Nanobody variants against Sebaldella biotin/acetyl-CoA-carboxylase ligase

Target sequence: MRIEHLELTDSTNEVLKRKRHKQEYDIVYADNQTASKGRRGNKWISDKGAALFSFLVKDNDYGEKTSLLVGYAVYKILDGILESDKLTFKWPNDIHYNGRKISGILIEKCEDFLIVGIGINVNNTDFGVYGETALSLKLITGKEYDVKNIIVKTVEETKQRLEKIAEEWEAVIDFLNEKHSLNNKLVENNQKEQYEVIKINYDGSLKVKKDGEKNYTDIYSDEIKGIKIKN

Starting nanobody, numbered sequentially along the chain: EVQLVESGGGQVETGGSLRLSCQASGSTSSIYLMAWFRQRPGKEREFVATIFLKSGDATYGSSVKGRFTISRDNAKSTVYLQMNSLKPEDTAVYYCYAASTEGESWGQGTQVTVSS

A model of the two together, with the target as the first chain:
């Protein structure tokens, strides 16, 4: 497991895309990513203290399952620290604490690899424009944590979950459904389309009932942008 | 392998200007981003400005936006930091930084001292 640190880059996913020699479970982490900063006059807010990292997984045919399995792995690491019923999963790729985002996941395909990008709010306390919707481990517990240790443990947990995916998959989905913040909620996407969320299916899609329709339908993460609970 | 050499530091009065240069050598075609950081006495290193070499897109730290300008000369493998309206708070060691496909590189730093 090779680990690289950068003070600043565009994104850790892009760093791995540029690597000439890629090896499964290579890790890159950075203190700051320009991709997380607005160019429209937003203040520069340091990412320092966050776990901003990416690692390589051999390409696979699991589709939506890989993202959810990574989400489960991140959930498990955070739950081991927090031990709280306020920790929730938000399909397809977010972890929240008491309704505030603490982690997000972005997986991209590159050559023979998947690049698994993860952000975890660990010791960072200033979220700029996200100040009302984000939270960190430090803000929850009052303690500082070893960012590199959390990164390594998260990659190791993901590796173990992937190695056992065939035997554990349904239990993972059942668990995520139990912790899913959107189940039985009316939600709205960025296009103002409204859905009643039923559950996460075993193929990783979201089972919904579209507003004004009698039948259920399944939506995939690439078909929908910006899901939030309608108030 | 990338080496970075800063120049242009020195002493200047409040309200004055300085221009820092950072020349890259070695595997310069692998560099996609260059930046300036600074370290004030007793403080952690902090971001000043960055530029993507291909697009020329630049981003600035809040404390220097509007006063400092980062620019590049790709033919000379050099980036510049034009520092205007300098304040005593800008006194620091300024470090050049590069991110490349092979990792990161730091310069040795150049001292900027702004006298009142």
């Amino acid at each position: 497991m090779r680990i690289e640190h950068l003070e600043l880059t565009d994104s850790t996913n892009e760093v791995l895309k540029r690597k000439r020699h890629k090896q499964e479970y290579d890790i890159v982490y950075a203190d700051n990513q320009t991709a997380s900063k607005g160019r429209r006059g937003n203040k520069w807010i340091s990412d320092k203290g966050a776990a901003l990292f990416s690692f390589l997984v051999k390409d696979n045919d699991y589709g939506e399952k890989t993202s959810l399995l990574v989400g489960y792995a991140v959930y498990k690491i955070l739950d081991g620290i927090l031990e709280s019923d306020k920790l929730t999963f938000k399909w397809p790729n977010d972890i929240h604490y008491n309704g505030r985002k603490i982690s997000g996941i972005l997986i991209e395909k590159c050559e023979d690899f998947l690049i698994v990008g993860i952000g975890i709010n660990v010791n960072n306390t200033d979220f700029g424009v996200y100040g009302e919707t984000a939270l960190s481990l430090k803000l929850i517990t009052g303690k500082e944590y070893d960012v590199k240790n959390i990164i390594v443990k998260t990659v190791e947990e993901t590796k173990q979950r992937l190695e056992k995916i065939a035997e554990e998959w349904e239990a993972v989905i059942d668990f995520l459904n139990e912790k899913h913040s959107l189940n039985n909620k009316l939600v709205e996407n960025n296009q103002k389309e409204q859905y009643e969320v039923i559950k996460i299916n075993y193929d990783g899609s979201l089972k919904v009932k579209k507003d004004g329709e009698k039948n259920y339908t399944d939506i995939y993460s690439d078909e929908i942008k910006g899901i939030k609970i309608k108030n | 392998e990338v080496q970075l050499v800063e120049s242009g530091g020195g002493q200047v009065e409040t309200g004055g200007s300085l221009r820092l240069s950072c020349q890259a050598s070695g595997s310069t075609s692998s560099i996609y981003l260059m930046a300036w950081f600074r370290q004030r006495p007793g403080k952690e290193r902090e971001f000043v400005a960055t530029i993507f070499l291909k697009s020329g897109d630049a981003t600035y730290g809040s404390s220097v936006k509007g006063r400092f300008t980062i620019s590049r000369d790709n033919a000379k493998s050099t980036v510049y930091l034009q520092m205007n309206s300098l304040k005593p708070e800008d006194t620091a060691v300024y470090y050049c930084y590069a991110a490349s496909t092979e990792g990161e590189s730091w310069g040795q730093g150049t001292q900027v001292t702004v006298s009142s």

All structures and effects described here are computed rather than measured, and may not reflect real binding.

1. Under F52Y, predicted affinity for the target goes up. In CDR2, Phe52 rests against target Asp10 and Thr34. Tyrosine keeps both contacts and adds a hydrogen bond to Thr34, which probably accounts for the gain. This variant becomes the parent sequence.

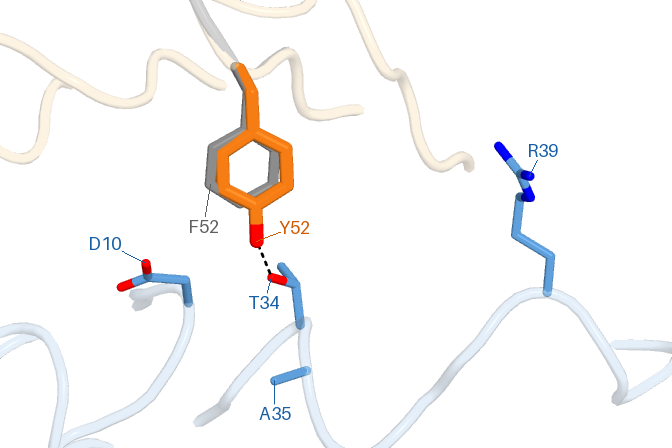
F52Y beside target Asp10, Thr34, Ala35 and Arg39, with the old side chain gray, the new one orange and target residues blue. Only one of the repeated predictions is pictured each time, with dashes for its possible hydrogen bonds; the text follows the consensus of the predictions, so the two can differ.

2. Tested L33T. Predicted verdict: a large loss. Leu33 in CDR1 lies against target Leu8 and Thr9, and with threonine the complex has no reliable placement. The shorter, more polar side chain likely covers Leu8 poorly. Leu33 stays.

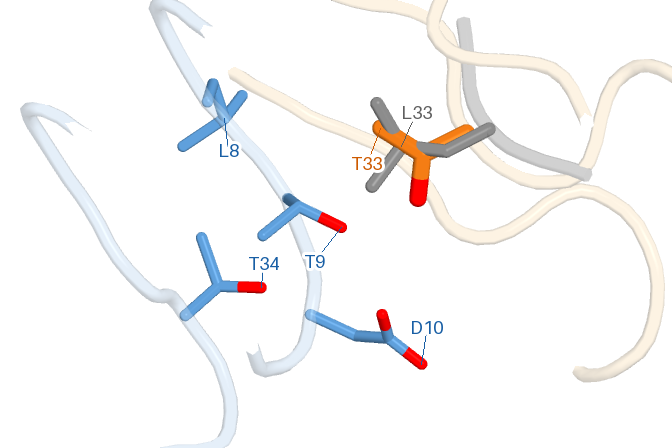
L33T with target Leu8, Thr9, Asp10 and Thr34.

3. With Y52F/E104R in place, modelled binding falls sharply. The first mutation removes the hydroxyl at the Thr34 contact. The second reverses the charge of CDR3 Glu104, which touches target Leu6 and hydrogen-bonds to the backbone of Glu7. No dependable binding mode emerges. Phe52 was tolerated in the starting design, which casts suspicion on Arg104 or the combination. Neither is kept.

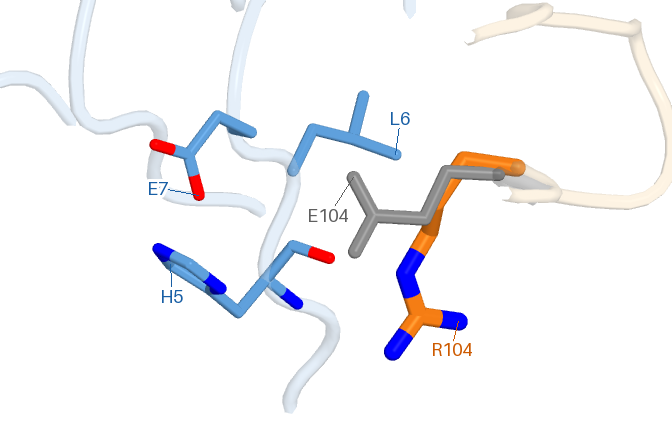
E104R overlaid on the parent's pose, near target His5, Leu6 and Glu7.

4. According to the structural model, L33A greatly decreases binding to the target. The nanobody again lacks a well-defined position. Alanine is nonpolar but has little reach toward target Leu8 and Thr9, suggesting that this site needs bulk as well as hydrophobicity. The parent sequence stands.

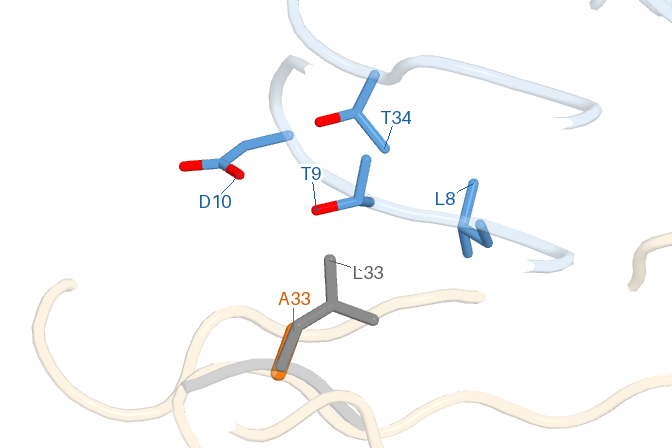
L33A superposed on the parent's pose, with target Leu8, Thr9, Asp10 and Thr34.

5. For Y32F/G103V, predicted binding deteriorates severely relative to the parent sequence. Tyr32 in CDR1 hydrogen-bonds to target Thr9 and leans on Arg18, while Gly103 in CDR3 only grazes Glu4 and Leu6. Phenylalanine lacks the hydroxyl, and valine may restrict a loop that relies on glycine's flexibility. The variant's placement is uncertain and the two effects cannot be separated. Both mutations are dropped.

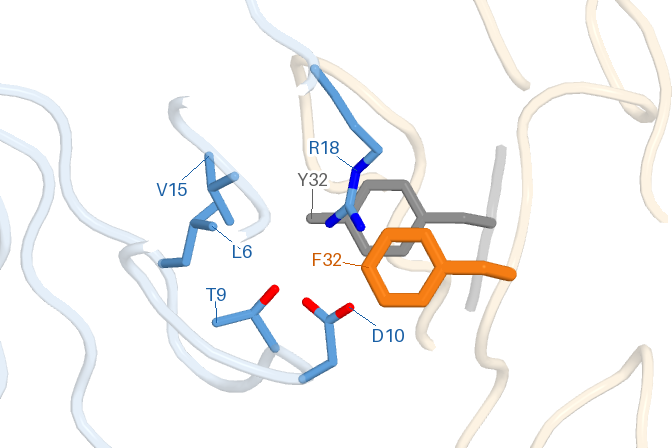
Y32F among target Leu6, Thr9, Asp10, Val15 and Arg18.

6. Under A35Y/A99V, computed affinity goes down steeply. Ala35 in CDR1 and Ala99 in CDR3 each make only glancing contact with target Leu8. Enlarging both leaves no credible docked arrangement, perhaps because the space around Leu8 cannot take so much added volume. The pair is discarded.

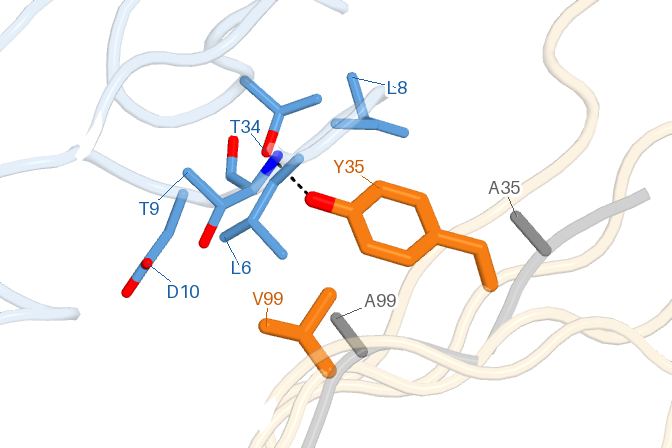
A35Y and A99V with target Leu6, Leu8, Thr9, Asp10 and Thr34.

7. Tested Y32A. Predicted verdict: a loss. The complex still forms in the model, but Ala32 gives up the hydrogen bond to target Thr9 and only brushes Arg18. Tyrosine therefore appears helpful without being essential for docking. Tyr32 is retained.

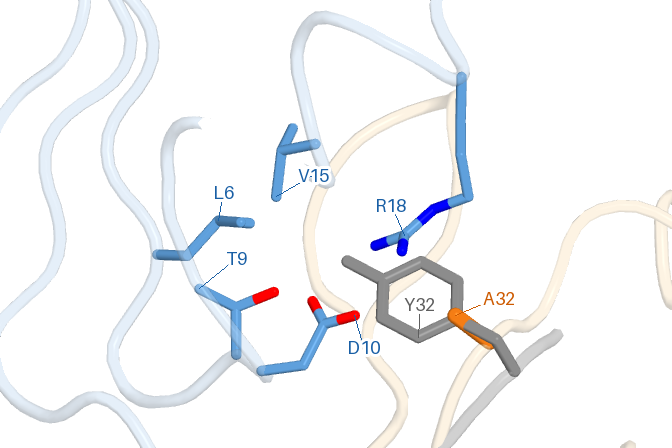
Y32A near target Leu6, Thr9, Asp10, Val15 and Arg18.

8. With Y32F/Y97K in place, predicted binding falls heavily. Tyr97 in CDR3 lies against target Glu7 and Leu8 and hydrogen-bonds to the backbone of both. Lysine could in principle pair with Glu7, but it lacks the ring and hydroxyl, and the model cannot settle on a complex. Since position 32 also loses its hydroxyl, neither mutation can be blamed alone. The parent sequence is unchanged.

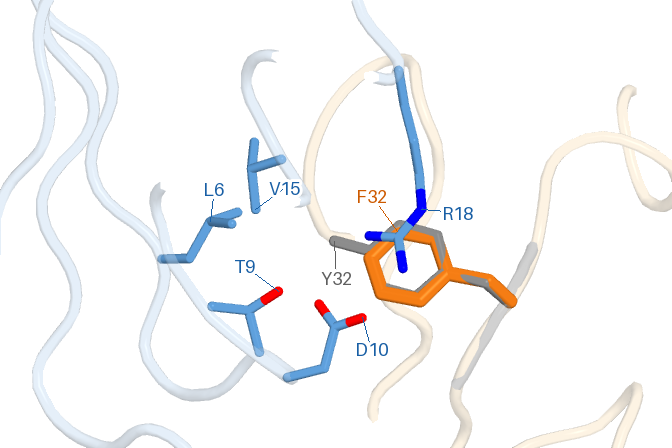
Y32F laid onto the parent's pose, with target Leu6, Thr9, Asp10, Val15 and Arg18.

9. According to the structural model, T101N/G103F strongly decreases binding. Thr101 in CDR3 touches target Arg18, and its backbone hydrogen-bonds to Lys19. Gly103 sits at the fringe of target Glu4 and Leu6. The variant has no trustworthy orientation. Asparagine and a bulky ring may reshape the loop or crowd the target, though their separate effects are unknown. Neither carries forward.

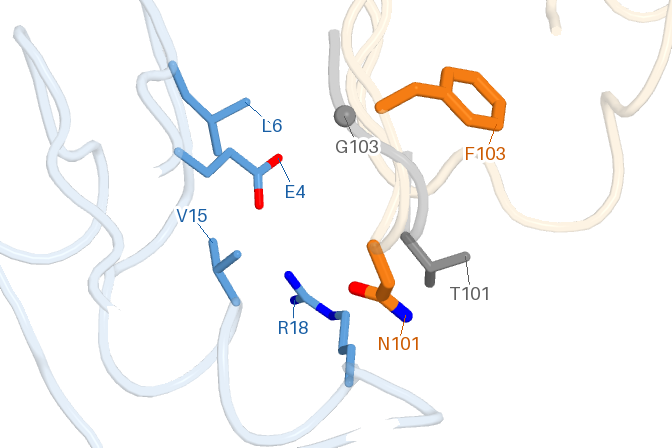
T101N and G103F overlaid on the parent's pose, beside target Glu4, Leu6, Val15 and Arg18.

10. For Y52L/A99V, predicted binding improves greatly over the parent sequence. Val99 packs against target Leu6, whereas alanine only skimmed Leu8. Leu52 keeps the contact with target Asp10 but loses Thr34, and the hydrogen bond from binder Tyr32 to target Thr9 also disappears.

Better hydrophobic packing at Leu6 may outweigh these losses, but the contacts do not fully explain so large a gain, and neither mutation is isolated. Valine's tolerance here points to Tyr35, or its pairing with Val99, as the trouble in variant 6. This is the new parent sequence.

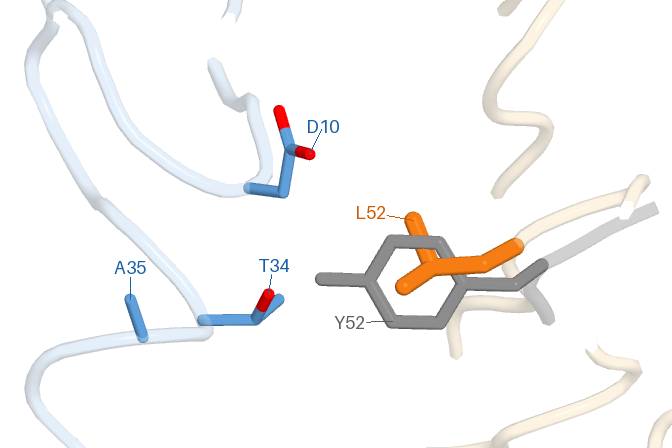
Y52L with target Asp10, Thr34 and Ala35.

11. Under S29F/T59Q, predicted affinity goes up. In CDR2, Thr59 touches only target Trp44. The longer glutamine packs against Thr34, Lys37 and Trp44, and its amide hydrogen-bonds to Trp44 and the Thr34 backbone. CDR1 position 29 has no consistent target contact before or after. Elsewhere, binder Tyr32 regains its bond to target Thr9, and binder Leu52 leaves Asp10. Gln59 is the likelier source of the gain, though an indirect effect of Phe29 remains possible. Both join the parent sequence.

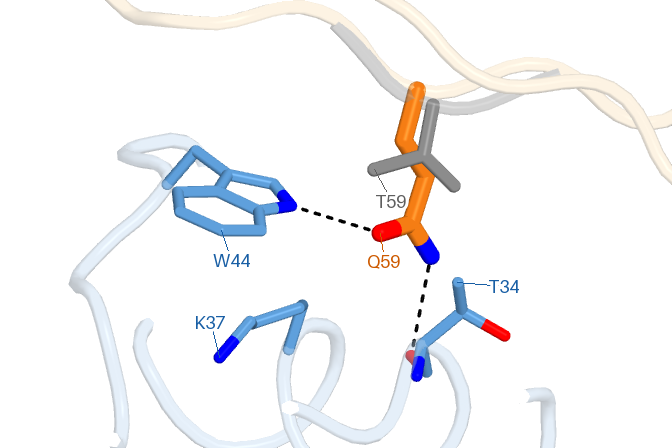
T59Q beside target Thr34, Lys37 and Trp44.

12. Tested Q59T/E104R. Predicted verdict: a loss. Thr59 still touches target Thr34 and Trp44 but loses Lys37 and both hydrogen bonds. Arg104 keeps the contact with target Leu6 and trades the backbone bond to Glu7 for a salt bridge with that residue.

Binder Leu52 returns to target Asp10, but three other binder–target contacts vanish: Tyr32 with Thr9, Leu33 with Leu8, and Phe37 with Glu7. The salt bridge seems not to repay these combined losses. Gln59 and Glu104 stay.

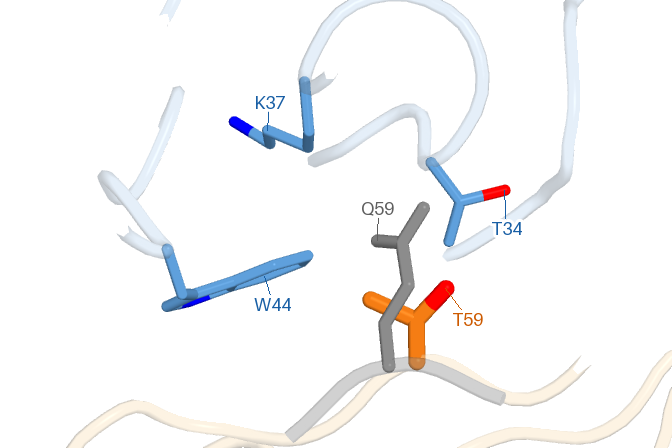
Q59T with target Thr34, Lys37 and Trp44.

13. With L33K in place, modelled binding falls drastically, and no convincing complex remains. Lysine has the length that threonine and alanine lack, but it brings a charge to the contact with target Leu8 and Thr9. Together, the three substitutions suggest a need for leucine's branched, nonpolar bulk. Leu33 is kept.

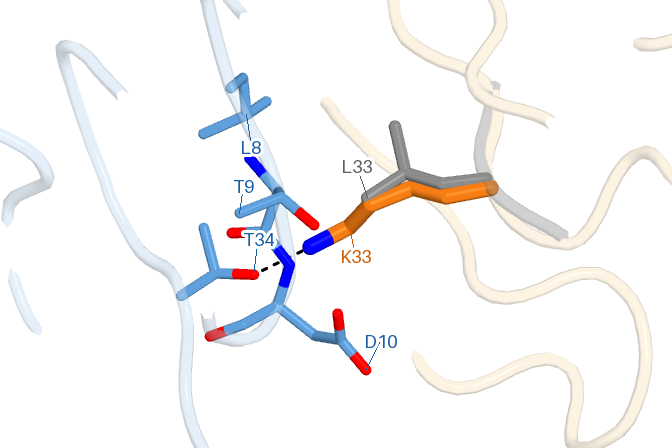
L33K near target Leu8, Thr9, Asp10 and Thr34.

14. According to the structural model, Y32R/A35W sharply decreases binding. The binding geometry becomes uncertain. Arginine replaces the tyrosine that engages target Thr9 and Arg18, and may be repelled by the latter. Tryptophan, like tyrosine earlier, may be too large for the space between binder position 35 and target Leu8. Either could be responsible, and both are set aside.

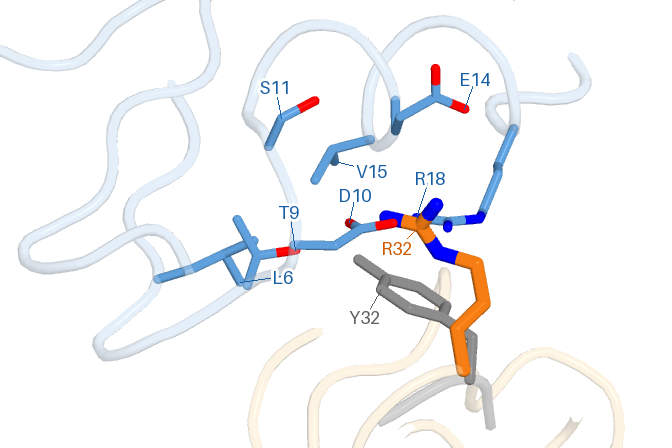
Y32R superposed on the parent's pose, among target Leu6, Thr9, Asp10, Ser11, Glu14, Val15 and Arg18.

15. For L33Y/Y97M, predicted binding deteriorates greatly against the parent sequence. Both original residues pack against target Leu8, and without them the nanobody is not reliably placed. A rigid ring may fit poorly at position 33, while methionine cannot reproduce Tyr97's hydrogen bonds to the backbone of target Glu7 and Leu8. Their shares in the loss are unresolved, and neither is adopted.

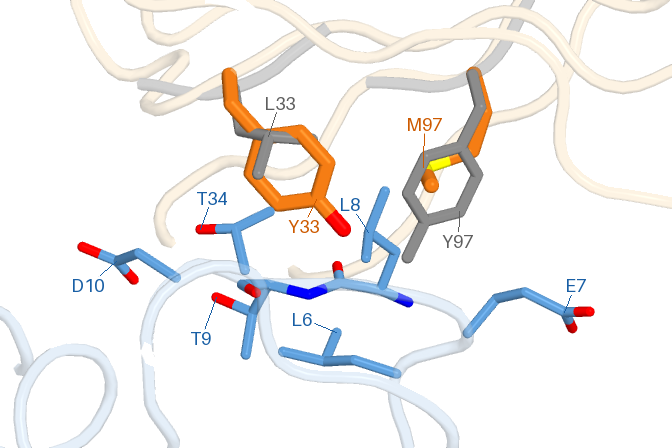
L33Y and Y97M laid onto the parent's pose, with target Leu6, Glu7, Leu8, Thr9, Asp10 and Thr34.

The best design overall is variant 11, which carries S29F/F52L/T59Q/A99V relative to the start. Its predicted binding is much stronger, and its interface is modelled with confidence.

Final sequence: EVQLVESGGGQVETGGSLRLSCQASGSTFSIYLMAWFRQRPGKEREFVATILLKSGDAQYGSSVKGRFTISRDNAKSTVYLQMNSLKPEDTAVYYCYAVSTEGESWGQGTQVTVSS

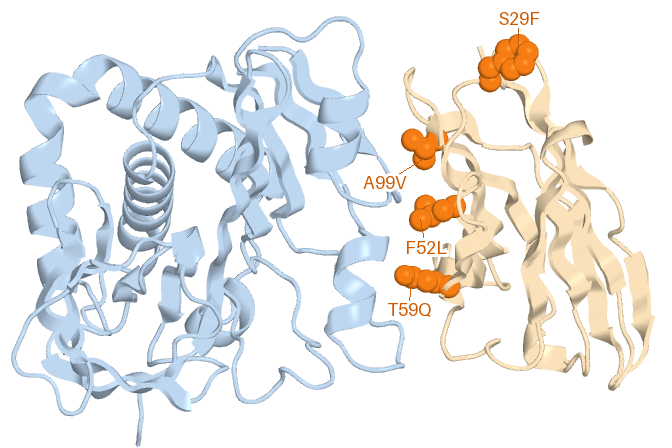
The final complex, with the target pale blue, the binder pale orange and the side chains that differ from the start as orange spheres.

The predictions favor a binder that closely covers the target stretch from Leu6 to Thr9. Target Leu8 is central, contacted by binder Leu33, Phe37, Phe47, Thr50 and Tyr97. Leucine at 33 has the clearest support, since every replacement tested alone causes a large predicted loss. A modest hydrophobic side chain, Val99, suits target Leu6. Target Glu7 takes backbone hydrogen bonds from Tyr97 and Glu104, packing from Phe37 and Trp106, and a salt bridge from framework Arg45.

Around this core, the predictions favor Tyr32 against target Thr9 and Arg18, and the long, neutral, polar Gln59 against target Thr34, Lys37 and Trp44. The backbone of binder Thr101 bonds to target Lys19, and binder Lys65 bonds to the backbone of target Asn42. Position 52 needs no aromatic ring when Val99 is present.

The predictions disfavor small or charged side chains at binder position 33 and alanine at 32. Large aromatics at 35, replacements for Tyr97 or Gly103, and arginine at 104 also look best avoided, although that evidence comes only from paired mutations.